Researcher: The target is an HK97 gp10 family phage protein from Caulobacteraceae, possibly a single domain: MAKVTLYDGVLARIAADAGERGLRGALGKAETILKEDILRRPGSGKIYGKHQASAPGEPPAPDTNNLRSNTNADPNIREEGDDLVGRVVANAGYAEALEKGTERMAPRPFLGLLATDHTDDLRQAFIEGARD

The starting minibinder is: DDEIDEEIEKLIDAFADTYGVNLDEEERKELRKALKALFKERDEDDTEEDIIKSLMSMNLGVDDDGNVVLEIYANKFIILAALAMLA

Co-folded model of the target and the binder:
Amino acid sequence: MAKVTLYDGVLARIAADAGERGLRGALGKAETILKEDILRRPGSGKIYGKHQASAPGEPPAPDTNNLRSNTNADPNIREEGDDLVGRVVANAGYAEALEKGTERMAPRPFLGLLATDHTDDLRQAFIEGARD
Amino acid sequence: DDEIDEEIEKLIDAFADTYGVNLDEEERKELRKALKALFKERDEDDTEEDIIKSLMSMNLGVDDDGNVVLEIYANKFIILAALAMLA
């Protein structure tokens, strides 16, 4: 394994500083995509009164803003070995059921769409932040 | 291989100039190792784009409190290599 261990030196500082700025850029972009696009997409599924739900595979259609309000970037960026780790957290009781589905409901992914559909946008935001 | 080694030294020099640092021999050796590992794992057509694609990996999961979490990982060695490539 060609593993290199960074010590407390100038390279370690550059990596940590650039990585933190990069992750904050990526997390900010992820929040923007989630709150302004993914969680604002109108549903194309079943209609319940004035509300049109999302179809299977679509992100949850907007309703009460509760999911959007509770889906946020964690401000705490952690070091885990040679990695820096940022998180986007959906803190709503039904979030797992929506993202993964249940026995009776097909998935309505939203956080996962960042990883499948928006990777290049997040990488670009990372680079912009890391370079300053 | 000799062309790759020469390019690596140019990248280290550009990195040091861009970030305004004087790298001692041990620091140059560490950055050289990181860059060589990346080039050795990829052919020479694996460019800046492939290093950029390696900058972040993502994991979707559920935390101990039951929240759905997207984790974004960034490796410090790959960050250094990317900064050197972009320098």
């Amino acid at each position: 394994m060609a593993k290199v261990t960074l010590y407390d030196g100038v390279l370690a500082r550059i990596a940590a500083d650039a990585g933190e700025r990069g992750l904050r850029g990526a997390l900010g972009k992820a929040e923007t995509i989630l709150k302004e696009d993914i969680l604002r997409r109108p549903g194309s599924g079943k209609i319940y009164g004035k509300h049109q739900a999302s179809a299977p595979g679509e992100p949850p259609a907007p309703d009460t803003n509760n999911l959007r309000s509770n889906t946020n970037a964690d401000p705490n960026i952690r070091e885990e070995g040679d990695d820096l780790v940022g998180r986007v957290v959906a803190n709503a009781g039904y979030a797992e059921a929506l993202e993964k589905g249940t026995e009776r409901m097909a998935p309505r992914p939203f956080l996962g769409l960042l990883a499948t559909d928006h990777t290049d946008d997040l990488r670009q935001a990372f680079i912009e932040g890391a370079r300053d | 291989d000799d062309e790759i080694d020469e390019e690596i030294e140019k990248l280290i020099d550009a990195f040091a100039d861009t970030y305004g640092v004087n790298l001692d021999e041990e620091e140059r050796k560490e950055l050289r190792k990181a860059l060589k590992a990346l080039f050795k794992e990829r052919d020479e057509d694996d460019t800046e784009e492939d290093i950029i694609k390696s900058l972040m990996s993502m994991n979707l999961g559920v935390d101990d409190d039951g929240n759905v979490v997207l984790e974004i990982y960034a490796n410090k060695f790959i960050i250094l290599a990317a900064l050197a490539m972009l320098a």

How does it sit?

Modeller: All structures and binding outcomes here are computed, not measured. The binder's second strand pairs with the target's strand from L84 to A90. Binder helices cover target L11 and I14 on one side, and F126 and I127 on another.

Researcher: The opening round mutates the binder with N67R, L70Y, L80F and L83I. What happens?

Modeller: The set is predicted to be damaging. Binder Y70, on the pairing strand, adds target L111 and A115. In the fourth helix, however, F80 loses leucine's hold on target L6, L11, I14 and A15, perhaps because a rigid ring fits poorly there.

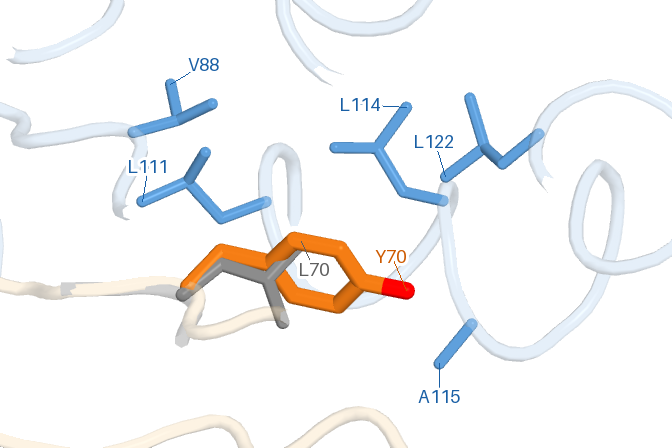
L70Y beside target V88, L111, L114 and A115, with the old side chain gray, the new orange and target residues blue. Each close-up shows one of several predicted models, with close polar atoms joined by dashes; a bond that most other predictions lack is treated as absent in the text.

Researcher: What about L38F, V68L, L70V and F77P?

Modeller: The calculation favors them, and they form the new working design. Binder L68 reaches target F110, V70 trades target L114 for L111, and the second helix gains contact with target M1 and Y7. Better nonpolar fit is plausible, though no mutation is isolated.

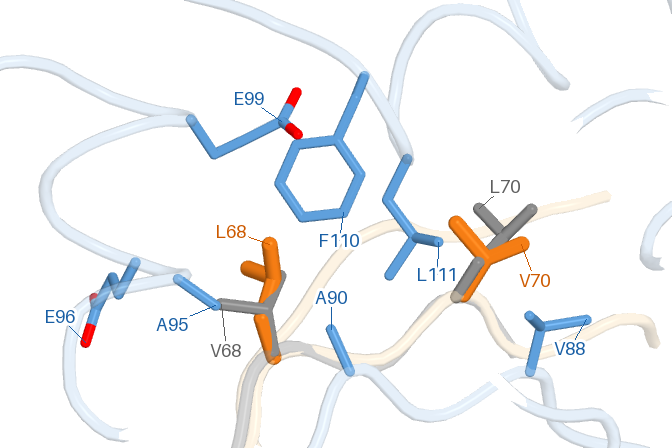
V68L and L70V near target V88, A90, F110 and L111.

Researcher: And E27R, L31Q, E48A and E71R?

Modeller: They are expected to reduce affinity. Binder A48 loses glutamate's salt bridge to target R131, while R71 puts positive charge beside target R87. Both may suit these arginines poorly.

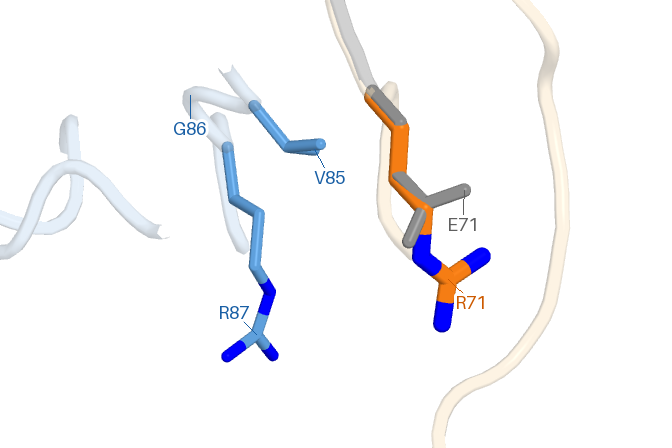
E71R beside target V85, G86 and R87.

Researcher: How do F15Y, L55K and E71H fare?

Modeller: The calculation strongly disfavors them. Binder Y15 and H71 keep their predecessors' partners, but K55, in the third helix, leaves target F126 and I127. That greasy patch probably suits leucine better than a charge.

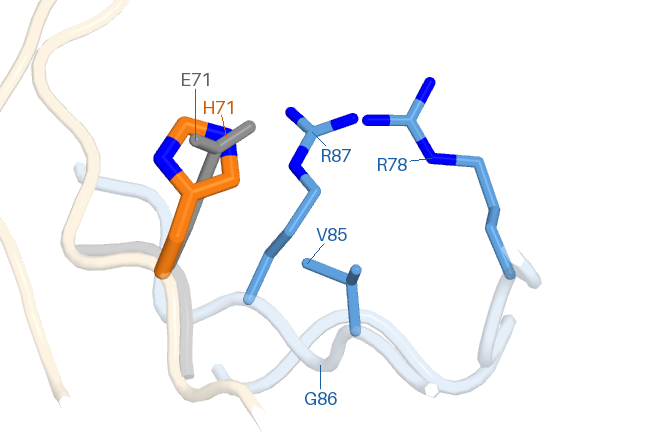
E71H near target R78, V85 and R87.

Researcher: What of L60K, L68I, Y73K and A74V?

Modeller: These are predicted to be tolerated, without gain, so the working design stays. Binder K60, in the first strand, exchanges target L111 for a salt bridge to E99, and I68 loses target F110. The changes may offset each other.

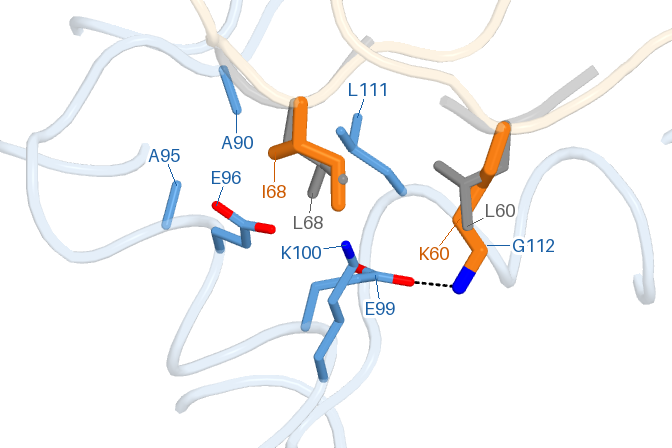
L68I and L60K near target E96, E99 and L111.

Researcher: Then A34L, M58N and L68R?

Modeller: Expected affinity is about unchanged. Binder R68 swaps most nonpolar contacts for a salt bridge to target E96, though it nears the like charge of target K100. Binder N58 sheds leucine contacts but hydrogen-bonds to target T119, so polar pairing may compensate.

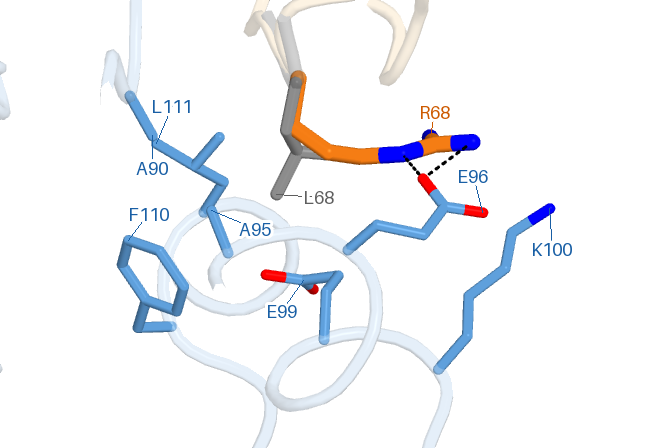
L68R near target E96, E99 and K100.

Researcher: And L68V, E71D, Y73V and K76Q?

Modeller: The calculation is neutral. Binder Q76 loses lysine's salt bridge to target E79, while D71 gains one to target R87. Backbone bonds from binder 68 and 76 survive, which may explain the tolerance.

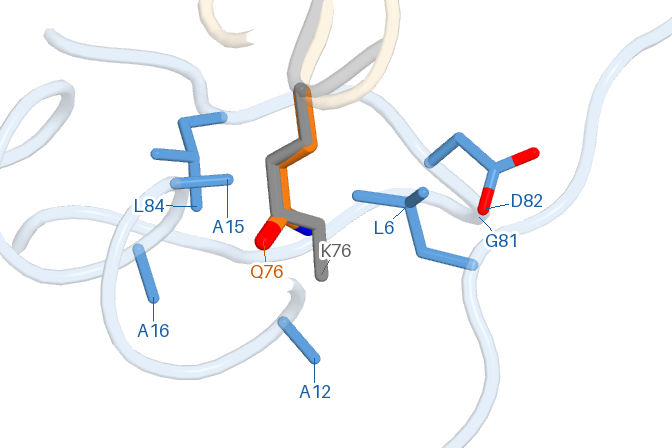
K76Q near target A15, D82 and L84.

Researcher: What do Y19Q, V70Q and P77L do?

Modeller: They too are predicted to be tolerated. Binder Q70 retains the backbone bond to target V88 and adds L114, suggesting room for a polar side chain. Binder L77 only grazes target V4 and L6, where proline sat closer.

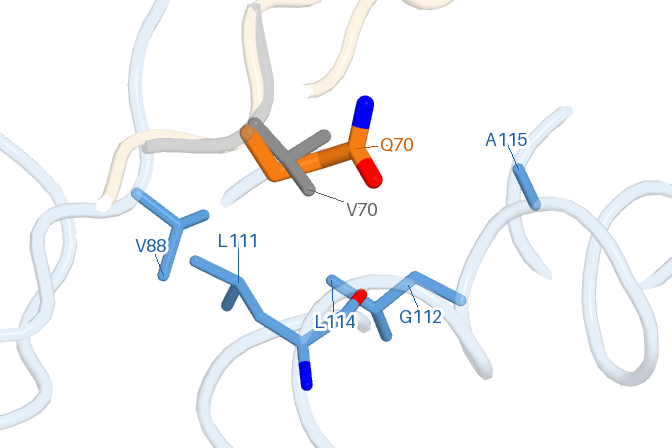
V70Q beside target V88, L111 and L114.

Researcher: How about L55V, L80M and L86A?

Modeller: A drop in affinity is expected. The shorter binder V55 loses target I127, and A86 loses light contact with target I127 and R131. Binder M80 keeps leucine's partners, so thinner coverage of the target's last helix is one possible cause.

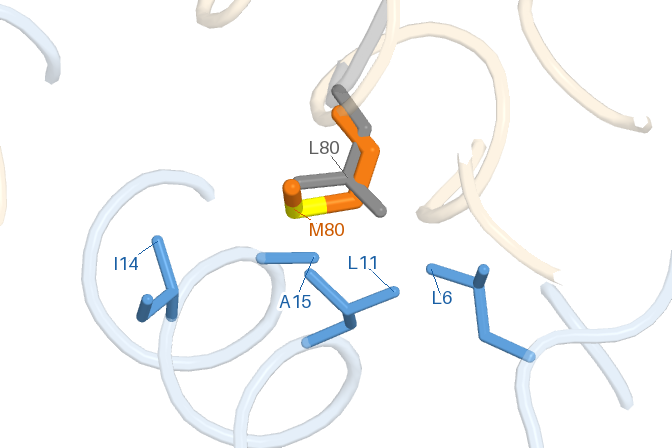
L80M among target L6, L11, I14 and A15.

Researcher: And L60R, A74G and L83F?

Modeller: The calculation shows no preference. Binder G74 gives up target L23 and F126, and R60 leaves target E99 and L111. Binder F83 now lies against target A18, A130 and R131, perhaps compensating.

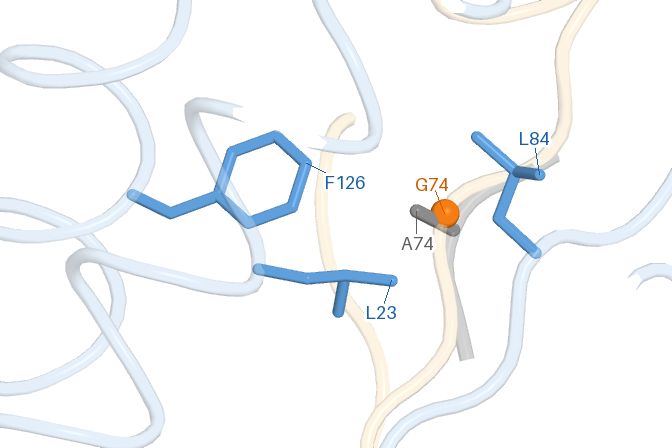
A74G near target L23, L84 and F126.

Researcher: What follows from L23F, L68W, A74S and I79K?

Modeller: Together they are predicted to be damaging. Binder W68 adds a hydrogen bond to target E99, but K79 loses isoleucine's contact with target F126, and the first helix loosens from target L11 and I14. Those nonpolar losses may outweigh the gain.

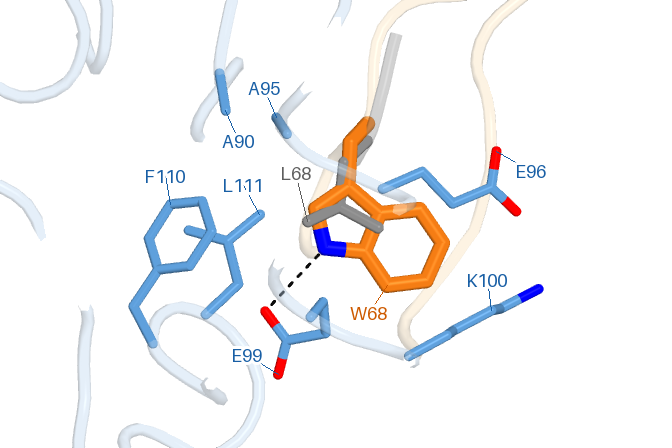
L68W near target E99, K100, F110 and L111.

Researcher: Next, E27L, L55F, L80F and L86I?

Modeller: The calculation disfavors these. Of leucine's partners, binder F80 keeps only target L11, while F55 trades target I127 for R123. Greater bulk seems not to mean better fit at these sites.

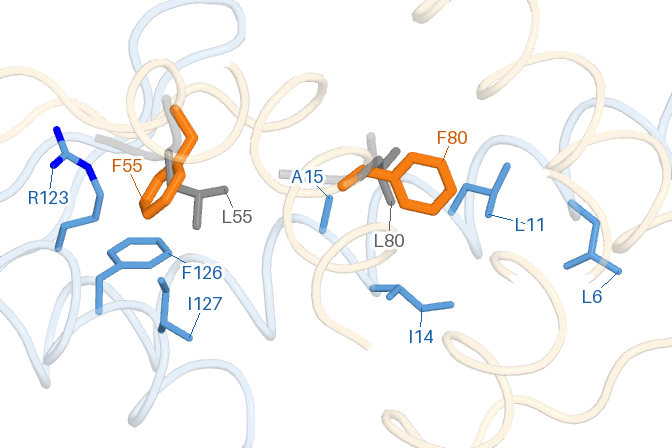
L80F and L55F near target L11, I14, F126 and I127.

Researcher: And A34I, I72F and A74S?

Modeller: They are expected to enhance affinity, and join the working design. Binder isoleucine 72 touched target L23, whereas F72 reaches A26, L27, A30, V88 and L122, between the target's helices and strand. Binder I34 settles against target V4, and S74 releases target L23. Filling that hollow is a likely contributor, though the ring is not tested alone.

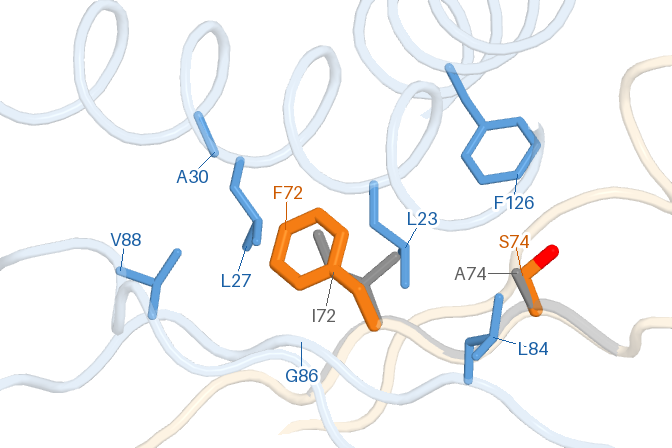
I72F and A74S near target L27, A30, V88 and F126.

Researcher: What about F38L, E41R, E49L and N75G?

Modeller: This combination is predicted to be damaging. Binder R41 loses glutamate's hydrogen bonds to the backbone of target M1 and A2, L38 loosens from target M1, and G75 cannot keep asparagine's bond to target D83. These polar anchors may matter.

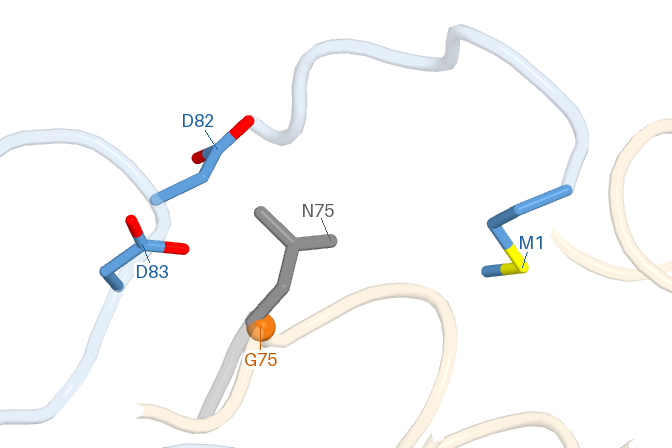
N75G near target M1, D82 and D83.

Researcher: Then E49A, L68F and E71A?

Modeller: Little change in affinity is expected. Binder F68 keeps leucine's partners except target F110, and A71 loses a salt bridge to target R78, which therefore looks dispensable. Binder 49 has no steady contact either way.

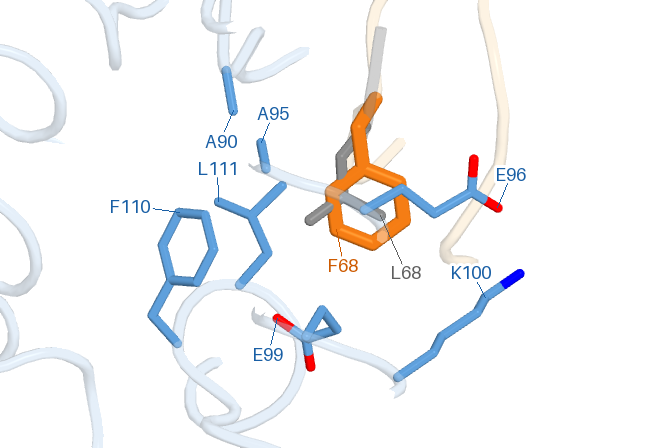
L68F near target A95, E99, F110 and L111.

Researcher: How do L31N, V69I and L86Q compare?

Modeller: They are disfavored by the calculation. Binder N31 gains a hydrogen bond to target Y7, and I69 still meets target V89. Binder Q86 loses target I127 and the backbone bond to R131, possibly weakening that edge.

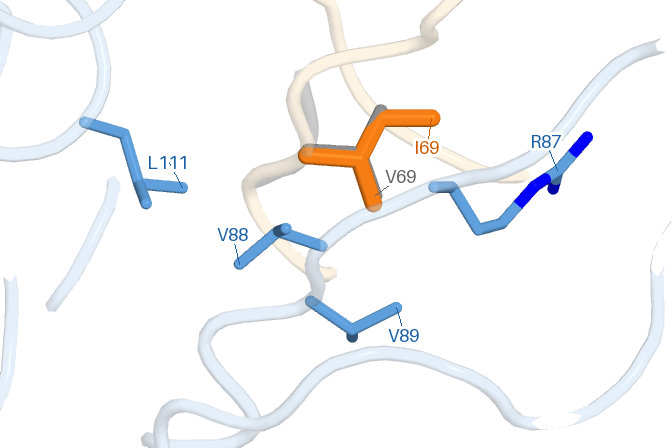
V69I beside target R87, V88 and V89.

Researcher: And V62M, L68I and L83M?

Modeller: They are predicted to be tolerated, and are not carried forward. Binder M62 still meets target E96, I68 loses target F110, and M83 sits closer to target I14. These nonpolar swaps apparently disturb little.

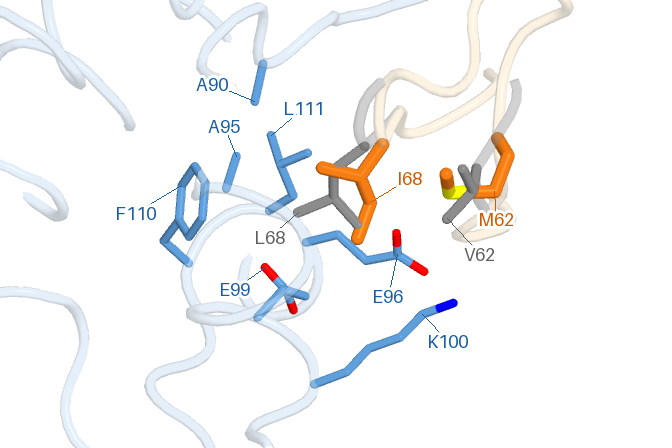
L68I and V62M near target E96, E99 and L111.

Researcher: Which design is best overall?

Modeller: The one carrying A34I, L38F, V68L, L70V, I72F, A74S and F77P. The calculation favors it greatly over the start, with a confidently modelled interface: DDEIDEEIEKLIDAFADTYGVNLDEEERKELRKILKAFFKERDEDDTEEDIIKSLMSMNLGVDDDGNLVVEFYSNKPIILAALAMLA

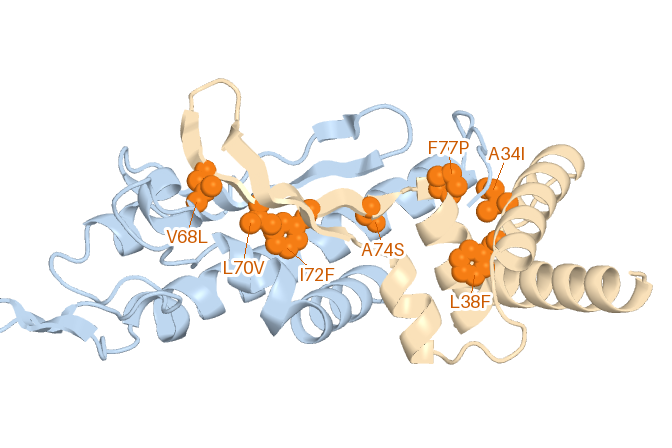
The final complex, target pale blue and binder pale orange, with side chains that differ from the start as orange spheres.

Researcher: So what does this target want?

Modeller: The predictions favor a binder strand whose backbone pairs with target L84, G86, V88 and A90, with phenylalanine at binder 72 reaching toward target L27 and L122. Binder 68, 70 and 74 accept varied side chains while that pairing holds.

They also favor leucine at binder 55 and 86, against target I127, and at 80, against target L11 and I14. Every set replacing one of these fares worse, although other mutations always come along. Polar anchors look worth keeping too: binder E30 and E41 to the target's N-terminal backbone, E48 to target R131, and N75 to target D83. The predictions argue against lysine at binder 55 or 79, facing target F126, and against phenylalanine or smaller side chains displacing those well-fitted leucines.